# Side chains at a minibinder–glyoxalase interface

The target is a glyoxalase from Bacillaceae.

Target sequence: MDFHFKSIDHFQLASPNGSEDISRSFYHGILKLREVEKPETLKANGGVWFEAGSINIHIGTEEPFIPARKAHPALEIKNLPALKQHLIDNEISFIEDERLPGANRIYVADPFGNRIEILEWNK

Starting minibinder: SDELEELMRRTREKLHALQRIVQRVWDEGRNSDPEELIRVFEETVRVLPGDKVVEFHYRRIKRAVAEGDLETILNTIARMVSFLAVLLRLMAQ

Folding the sequences together gives this model.
């Protein structure tokens, strides 16, 4: 029997110790992801986990806090115009990018400075 | 409380100042008033003393301005804006 990769299980982003409510306000409150309960064995580590469909994001605590400069996840969305208006309504800045053929995309920063790419393919 | 309301007011002033600056830098394609940008970041540090996220972005913006790195300038302003907006949301409930 050979091995093969199935899917992305999750990705993890950095946050300062004790910043879980800021994570909840952004990822649940603004991006509308659902918080999921961490396994009991991992609750002492801090941080918060979020999901939406097949997307699983772990916001992990890190000391010293150093978010990545360029490394980032990319999330595929349906109805990017609605997300852009929602971000405007919540005073979240984003940068539009037209360099990827066949997609509309933006870059958003979470409160900690993690870059998140969000794109919608034209088909 | 009066203290919380004053903190929210000062924080929102910095948020709006940064929004104006990022729009100007974007529209002009250059950072035409680097002293103003640094001053607004320094004022933000004073509004939220000891905040690790604010301090991190302040160090980054100083370096980016000194190097003339426009992409990092725009990104760092946007990141501070995102932080202040979320913080204001938390202060308001």
């Amino acid at each position: 029997m050979d091995f093969h990769f199935k899917s992305i299980d999750h990705f993890q982003l950095a946050s300062p110790n004790g910043s879980e409510d800021i994570s909840r306000s952004f990822y649940h409150g603004i991006l509308k992801l659902r918080e999921v309960e961490k396994p009991e064995t991992l609750k002492a580590n801090g941080g918060v986990w979020f999901e939406a469909g097949s997307i699983n994001i772990h916001i992990g605590t890190e000391e010293p806090f150093i978010p990545a400069r360029k490394a980032h996840p990319a999330l595929e969305i349906k109805n990017l115009p609605a997300l852009k208006q929602h971000l405007i309504d919540n005073e979240i800045s984003f940068i539009e990018d037209e360099r990827l053929p066949g997609a509309n995309r933006i870059y958003v920063a979470d409160p900690f400075g993690n870059r998140i790419e969000i794109l919608e393919w034209n088909k | 409380s009066d203290e919380l309301e004053e903190l929210m007011r000062r924080t929102r002033e910095k948020l709006h100042a940064l929004q104006r600056i990022v729009q100007r830098v974007w529209d002009e394609g250059r950072n035409s008033d680097p002293e103003e940008l640094i001053r607004v970041f320094e004022e933000t540090v004073r509004v939220l003393p000891g905040d690790k996220v604010v301090e991190f972005h302040y160090r980054r913006i100083k370096r980016a301005v000194a190097e003339g790195d426009l992409e990092t300038i725009l990104n760092t302003i946007a990141r501070m804006v995102s932080f202040l907006a979320v913080l204001l949301r938390l202060m308001a409930q």

All structures and binding changes here are computed predictions, not laboratory measurements.

## Binder helix 4 and its neighbours

Design 1. Would the Q19I/N75S/V86N variant be preferred over the starting binder for engaging the target?

Result: No, the start is predicted to bind better and remains the running best. Binder V86, on helix 4, rests against target I22, F26 and P111, while binder Q19 and N75 only graze the target. A polar asparagine probably suits that hydrophobic patch poorly, but the variant has no reliable pose and the replacements cannot be separated.

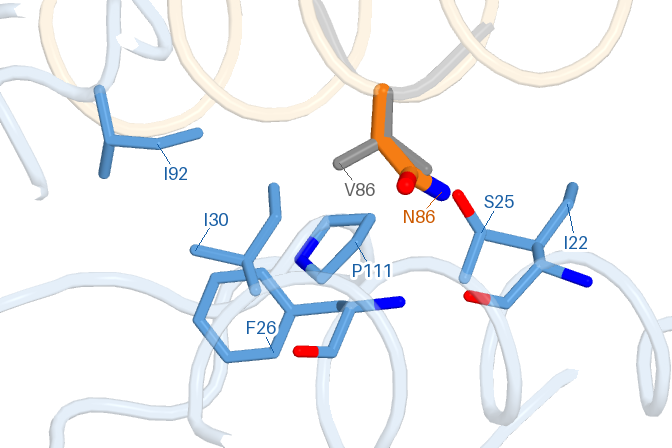
V86N overlaid on the earlier pose near target I22, F26 and P111, with the old side chain gray, the new orange and target residues blue. Only one of the repeated predictions is pictured each time, with dashes for its possible hydrogen bonds; the text follows the consensus of the predictions, so the two can differ.

Design 2. Does L15R/F83Y/V86F make this a better binder?

Result: No, it is predicted to be worse. Binder L15 originally lies against target E91, and binder F83 against target P111. Phenylalanine may crowd the patch that holds binder V86, though the variant's uncertain placement leaves the cause open.

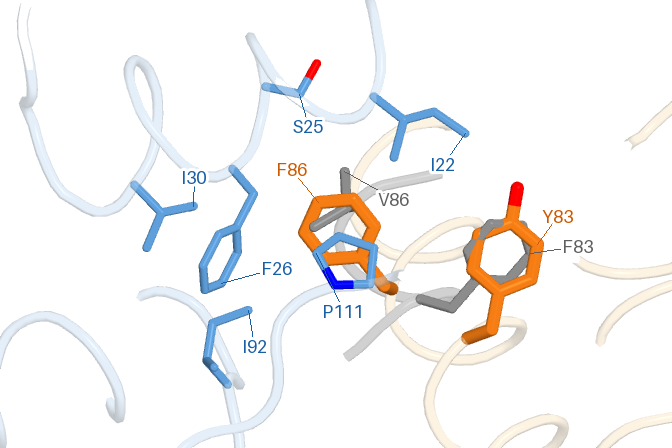
V86F and F83Y beside target I22, F26 and P111.

Design 3. Rank R89P against the running best: which binds more strongly?

Result: The running best, by a wide predicted margin. Binder R89 hydrogen-bonds to target N90 and the backbone of target G29, and touches target I30. Proline cannot donate those bonds and probably distorts helix 4; no dependable pose emerges.

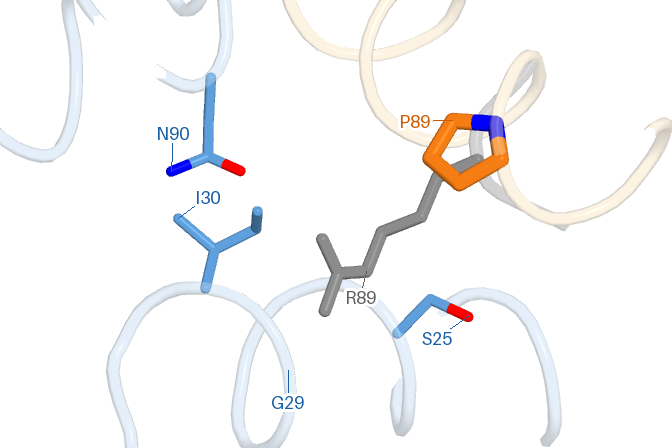
R89P near target G29, I30 and N90.

Design 4. Does S82M show enhanced affinity over the running best?

Result: No, predicted affinity is greatly diminished. Binder S82 hydrogen-bonds to the backbone of target A109. Methionine lacks the hydroxyl and needs more room, which may explain why the variant cannot be placed confidently.

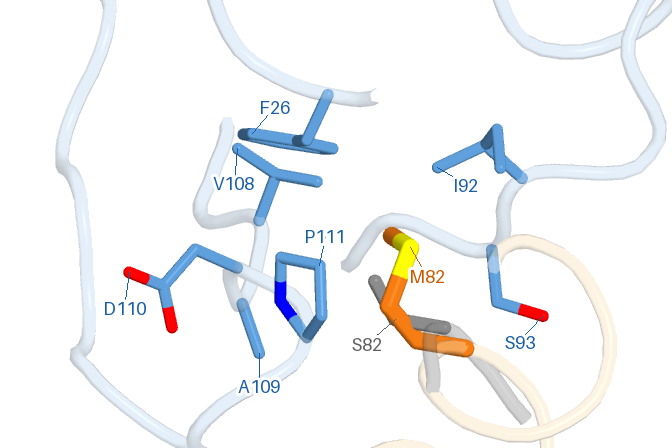
S82M among target F26, A109, D110 and P111.

Design 5. Would R63Y/S82H/R89L be preferred over the running best?

Result: No, the running best is expected to bind far better. Replacing binder R63 removes a positive charge near target R69, but the hydrogen-bonding side chains of binder S82 and R89 also go. Those losses plausibly dominate, although the new pose is unresolved.

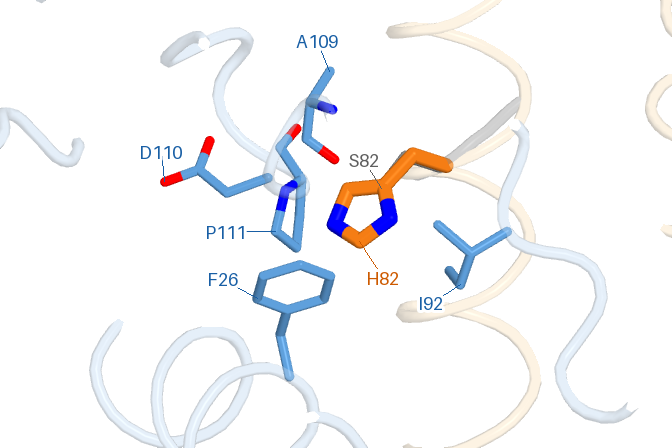
S82H overlaid on the earlier pose near target F26, A109 and P111.

## Around target P111 and F112

Design 6. Does W26L/V53I make this a better binder?

Result: Yes, a far better one in the prediction, and both replacements carry forward. On helix 3, binder I53 keeps valine's contacts with target P16 and F112, perhaps filling the space more fully. On helix 1, binder L26 gives up tryptophan's contact with target I95. Either added packing or reduced bulk could be responsible.

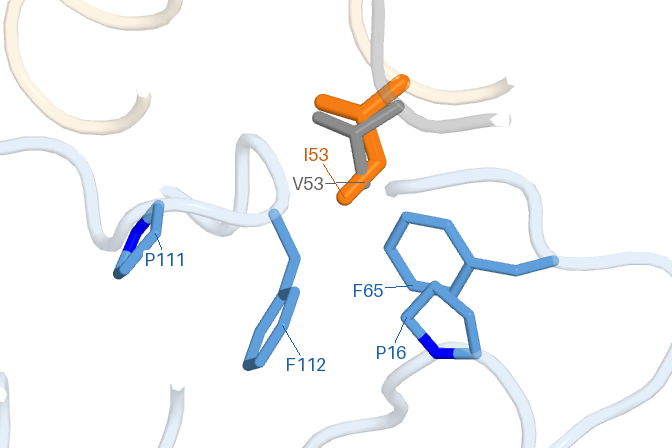
V53I beside target P16, F65 and F112.

Design 7. Which binds more strongly, R12Q/R60K/L74V or the running best?

Result: The running best is predicted to be stronger. Binder Q12 trades a salt bridge with target E91 for a hydrogen bond, and binder K60 loses marginal contacts with target P67 and R69. Binder V74 gains packing against target I95, possibly too little to offset the lost charge pair.

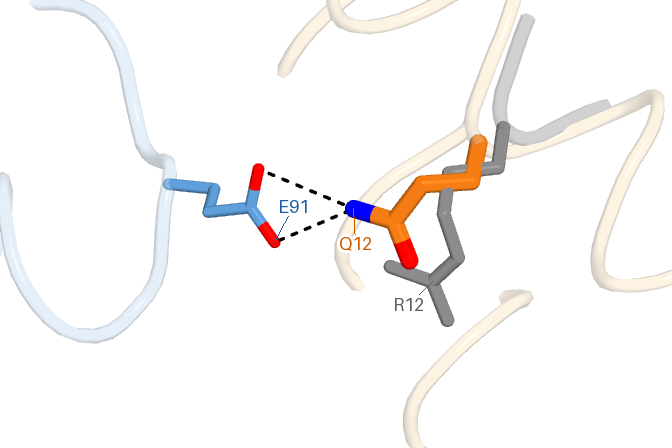
R12Q next to target E91.

Design 8. Does R79F show enhanced affinity over the running best?

Result: Yes, computed affinity is greatly enhanced, and R79F is kept. Arginine touches target A109 and G113, bonding to the latter's backbone; phenylalanine instead lies across target P111, F112 and G113. Binder H57 gains a bond to the backbone of target F112, and binder I53 and V81 add packing. Both nonpolar contact and removal of a positive charge near target R115 may help.

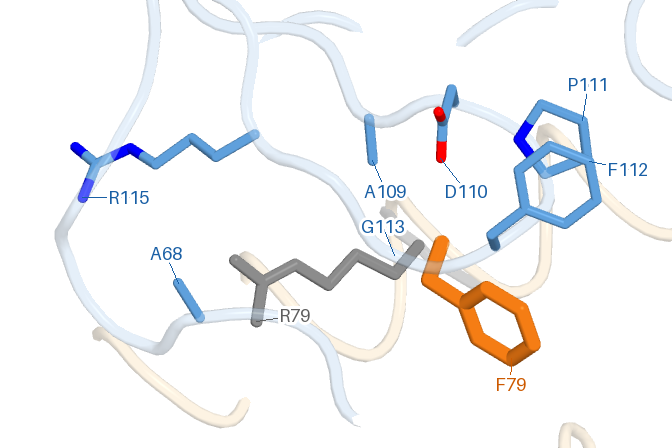
R79F near target P111, F112, G113 and R115.

Design 9. Would H57L be preferred over the running best?

Result: No, the running best is modelled as binding better. Leucine cannot make the hydrogen bond from binder H57 to the backbone of target F112, and finds no lasting contact. Binder I53, V81 and S82 also lose some packing, suggesting that histidine helps seat the binder.

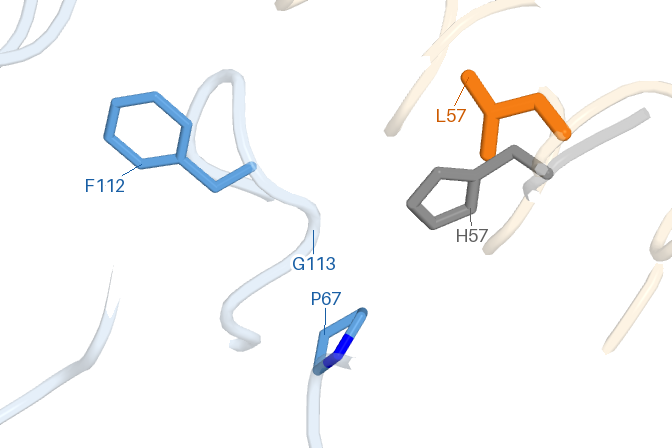
H57L near target P67, F112 and G113.

Design 10. Does I53F/F79W/R89S improve the binder?

Result: No, it is predicted to be far worse. Binder F53 exchanges target P16 for F112, while binder W79 retains its packing and bonds to the backbone of target P111. However, binder S89 lets go of target G29, I30 and N90, and binder H57 loses its backbone bond. These losses probably outweigh the new contacts.

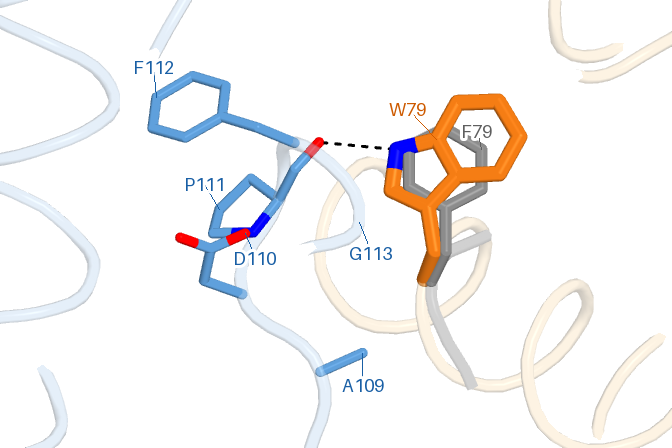
F79W beside target P111, F112 and G113.

## The target helices and E91

Design 11. Rank V86W/R89M against the running best: which is stronger?

Result: The running best is predicted to be much stronger. At binder position 86, tryptophan may be too bulky for target I22, F26 and P111, while methionine cannot reproduce the hydrogen bonds of binder R89. Without a trustworthy pose, both explanations remain inferences.

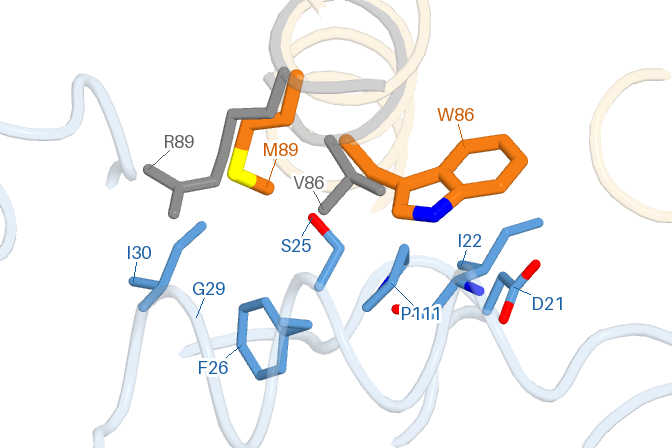
V86W and R89M overlaid on the earlier pose near target I22, F26, G29 and I30.

Design 12. Does L15H/R60P enhance affinity over the running best?

Result: No, expected affinity is diminished. Binder H15 keeps its contact with target E91 and adds a backbone bond, while binder P60 removes a like charge near target R69. These contacts do not explain the decline; proline may disrupt helix 3.

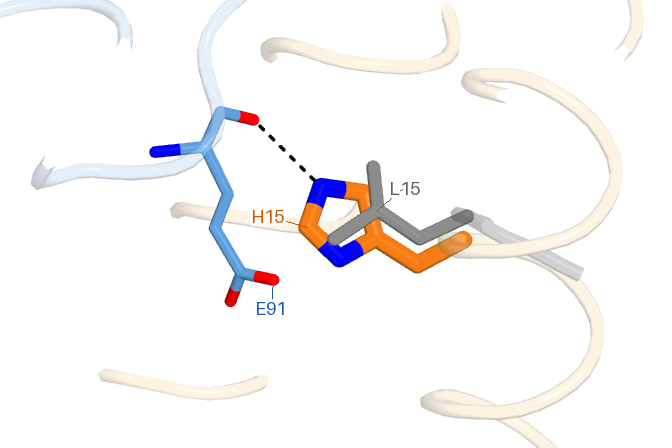
L15H beside target E91.

Design 13. Would F83V/R89Q be preferred for engaging the target?

Result: No, the prediction strongly favors the running best. Binder V83 meets target P111 more fully than phenylalanine does. Binder Q89 preserves the bond to target G29 but loses target I30 and N90, suggesting that arginine's reach matters.

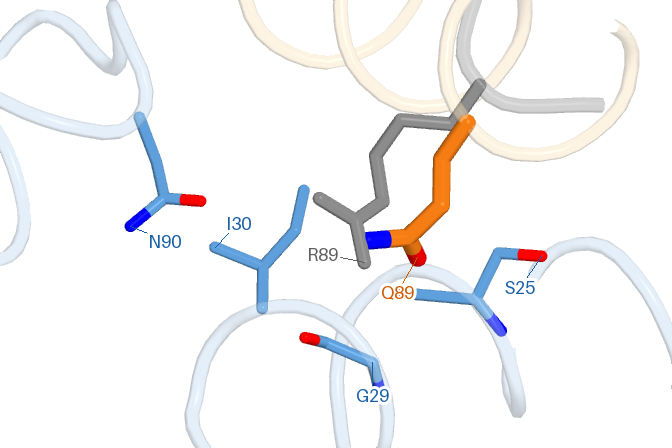
R89Q near target G29, I30 and N90.

Design 14. Does F56W/L90F make this a better binder?

Result: No, a worse one as modelled. Binder W56 keeps phenylalanine's contacts with target I66 and P67. Binder F90 touches target D21 in addition to I22. No contact is lost, so the reason is unclear.

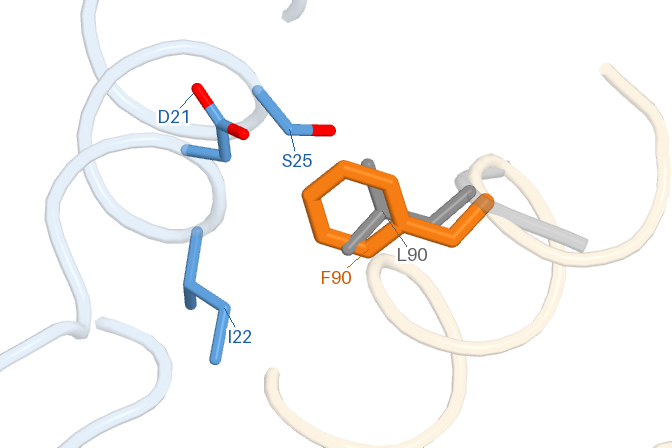
L90F beside target D21, I22 and S25.

## The hydrophobic centre and its flanks

Design 15. Which binds more strongly, L74I/F79A/F83L or the running best?

Result: The variant is predicted to be stronger and becomes the running best. Binder I74 settles against target I95, as does binder L26, and binder L83 reaches target I22 and P111; the old side chains at 74 and 83 only brush the target. Binder A79 surrenders most of phenylalanine's packing, and the bond from binder H57 shifts to the backbone of target P111. No replacement earns sole credit, but the ring at 79 appears dispensable here, so removing arginine may explain the earlier gain.

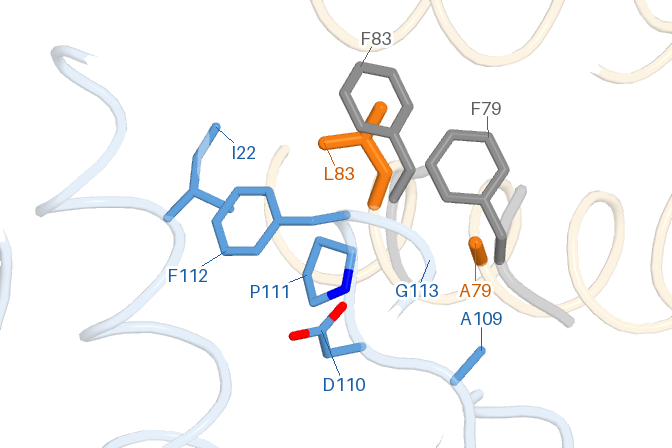
F79A and F83L near target I22, P111 and F112.

Design 16. Does L26S/A85I/V86D show enhanced affinity?

Result: No, predicted affinity falls far below the running best. Binder I85 gains packing with target E91 and I92, but binder S26 loses target I95. Binder D86 bonds to target S25 while losing target I22 and P111. Burying a charge beside target F26 is probably costly.

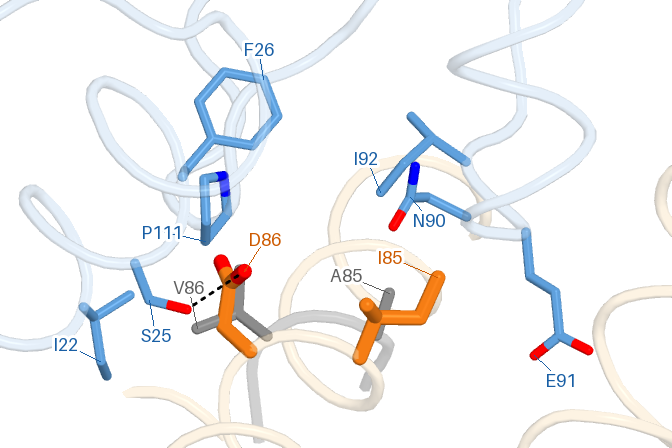
V86D and A85I among target S25, F26, E91 and I92.

## The target loop around F65

Design 17. Would F56W alone be preferred over the running best?

Result: No, neither is predicted to bind better, so binder F56 stays. Either ring rests against target F65 and P67. This points toward L90F as the liability in design 14, although the surrounding sequence differs.

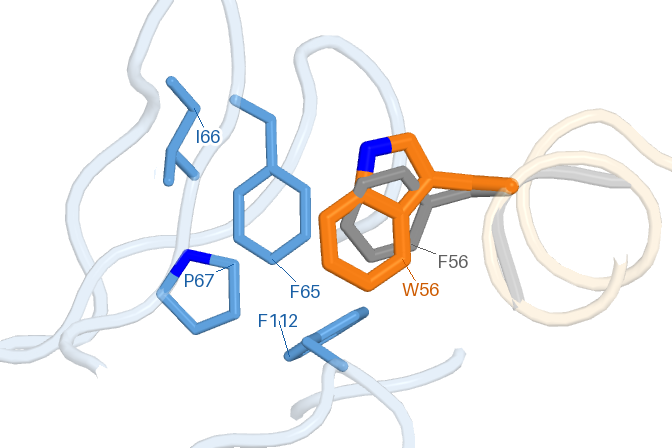
F56W beside target F65, I66 and P67.

Design 18. Does V25I/F56R/V81I make this a better binder?

Result: No, predicted binding is about the same, and the running best stands. Binder R56 exchanges ring packing for contact with target P16, a salt bridge to target E63 and a bond to the backbone of target F65. Binder I81 engages target S93, while binder I25 makes no stable contact. Packing lost by binder I53 and V86 may cancel the gains.

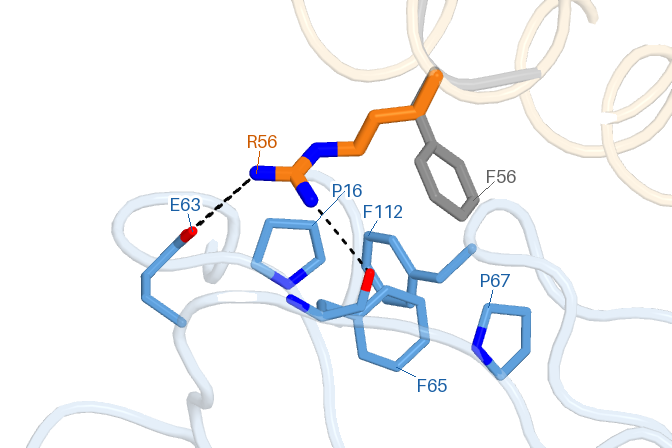
F56R near target P16, E63 and F65.

## The whole interface

The overall best is design 15, predicted to bind far better than the start. Its net replacements are W26L/V53I/L74I/R79A/F83L.

Final sequence: SDELEELMRRTREKLHALQRIVQRVLDEGRNSDPEELIRVFEETVRVLPGDKIVEFHYRRIKRAVAEGDLETIINTIAAMVSLLAVLLRLMAQ

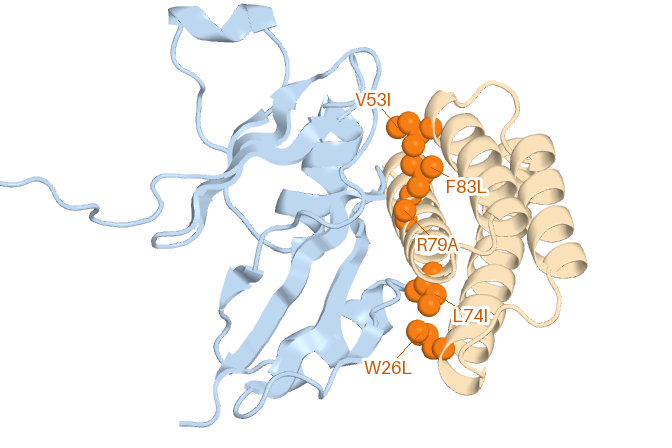
The final complex, with the target pale blue, the binder pale orange and side chains that differ from the start as orange spheres.

The predictions favor moderately sized aliphatic side chains on the target's hydrophobic patches: binder V86 against target I22, F26 and P111, binder L83 alongside it, binder I53 against target P16 and F112, and binder L26 and I74 against target I95. Support for these comes from combined replacements. At binder position 79, phenylalanine outperforms arginine and alanine also appears to serve, while position 56 accepts phenylalanine or tryptophan.

They also favor keeping the binder's polar anchors: a small S82 bonded to the backbone of target A109, H57 bonded to the target's P111–F112 backbone, a long R89 spanning target G29, I30 and N90, and probably R12 paired with target E91. Designs fare worse in the predictions when they replace these anchors, put polar or aromatic residues at binder position 86, or introduce proline into an interface helix.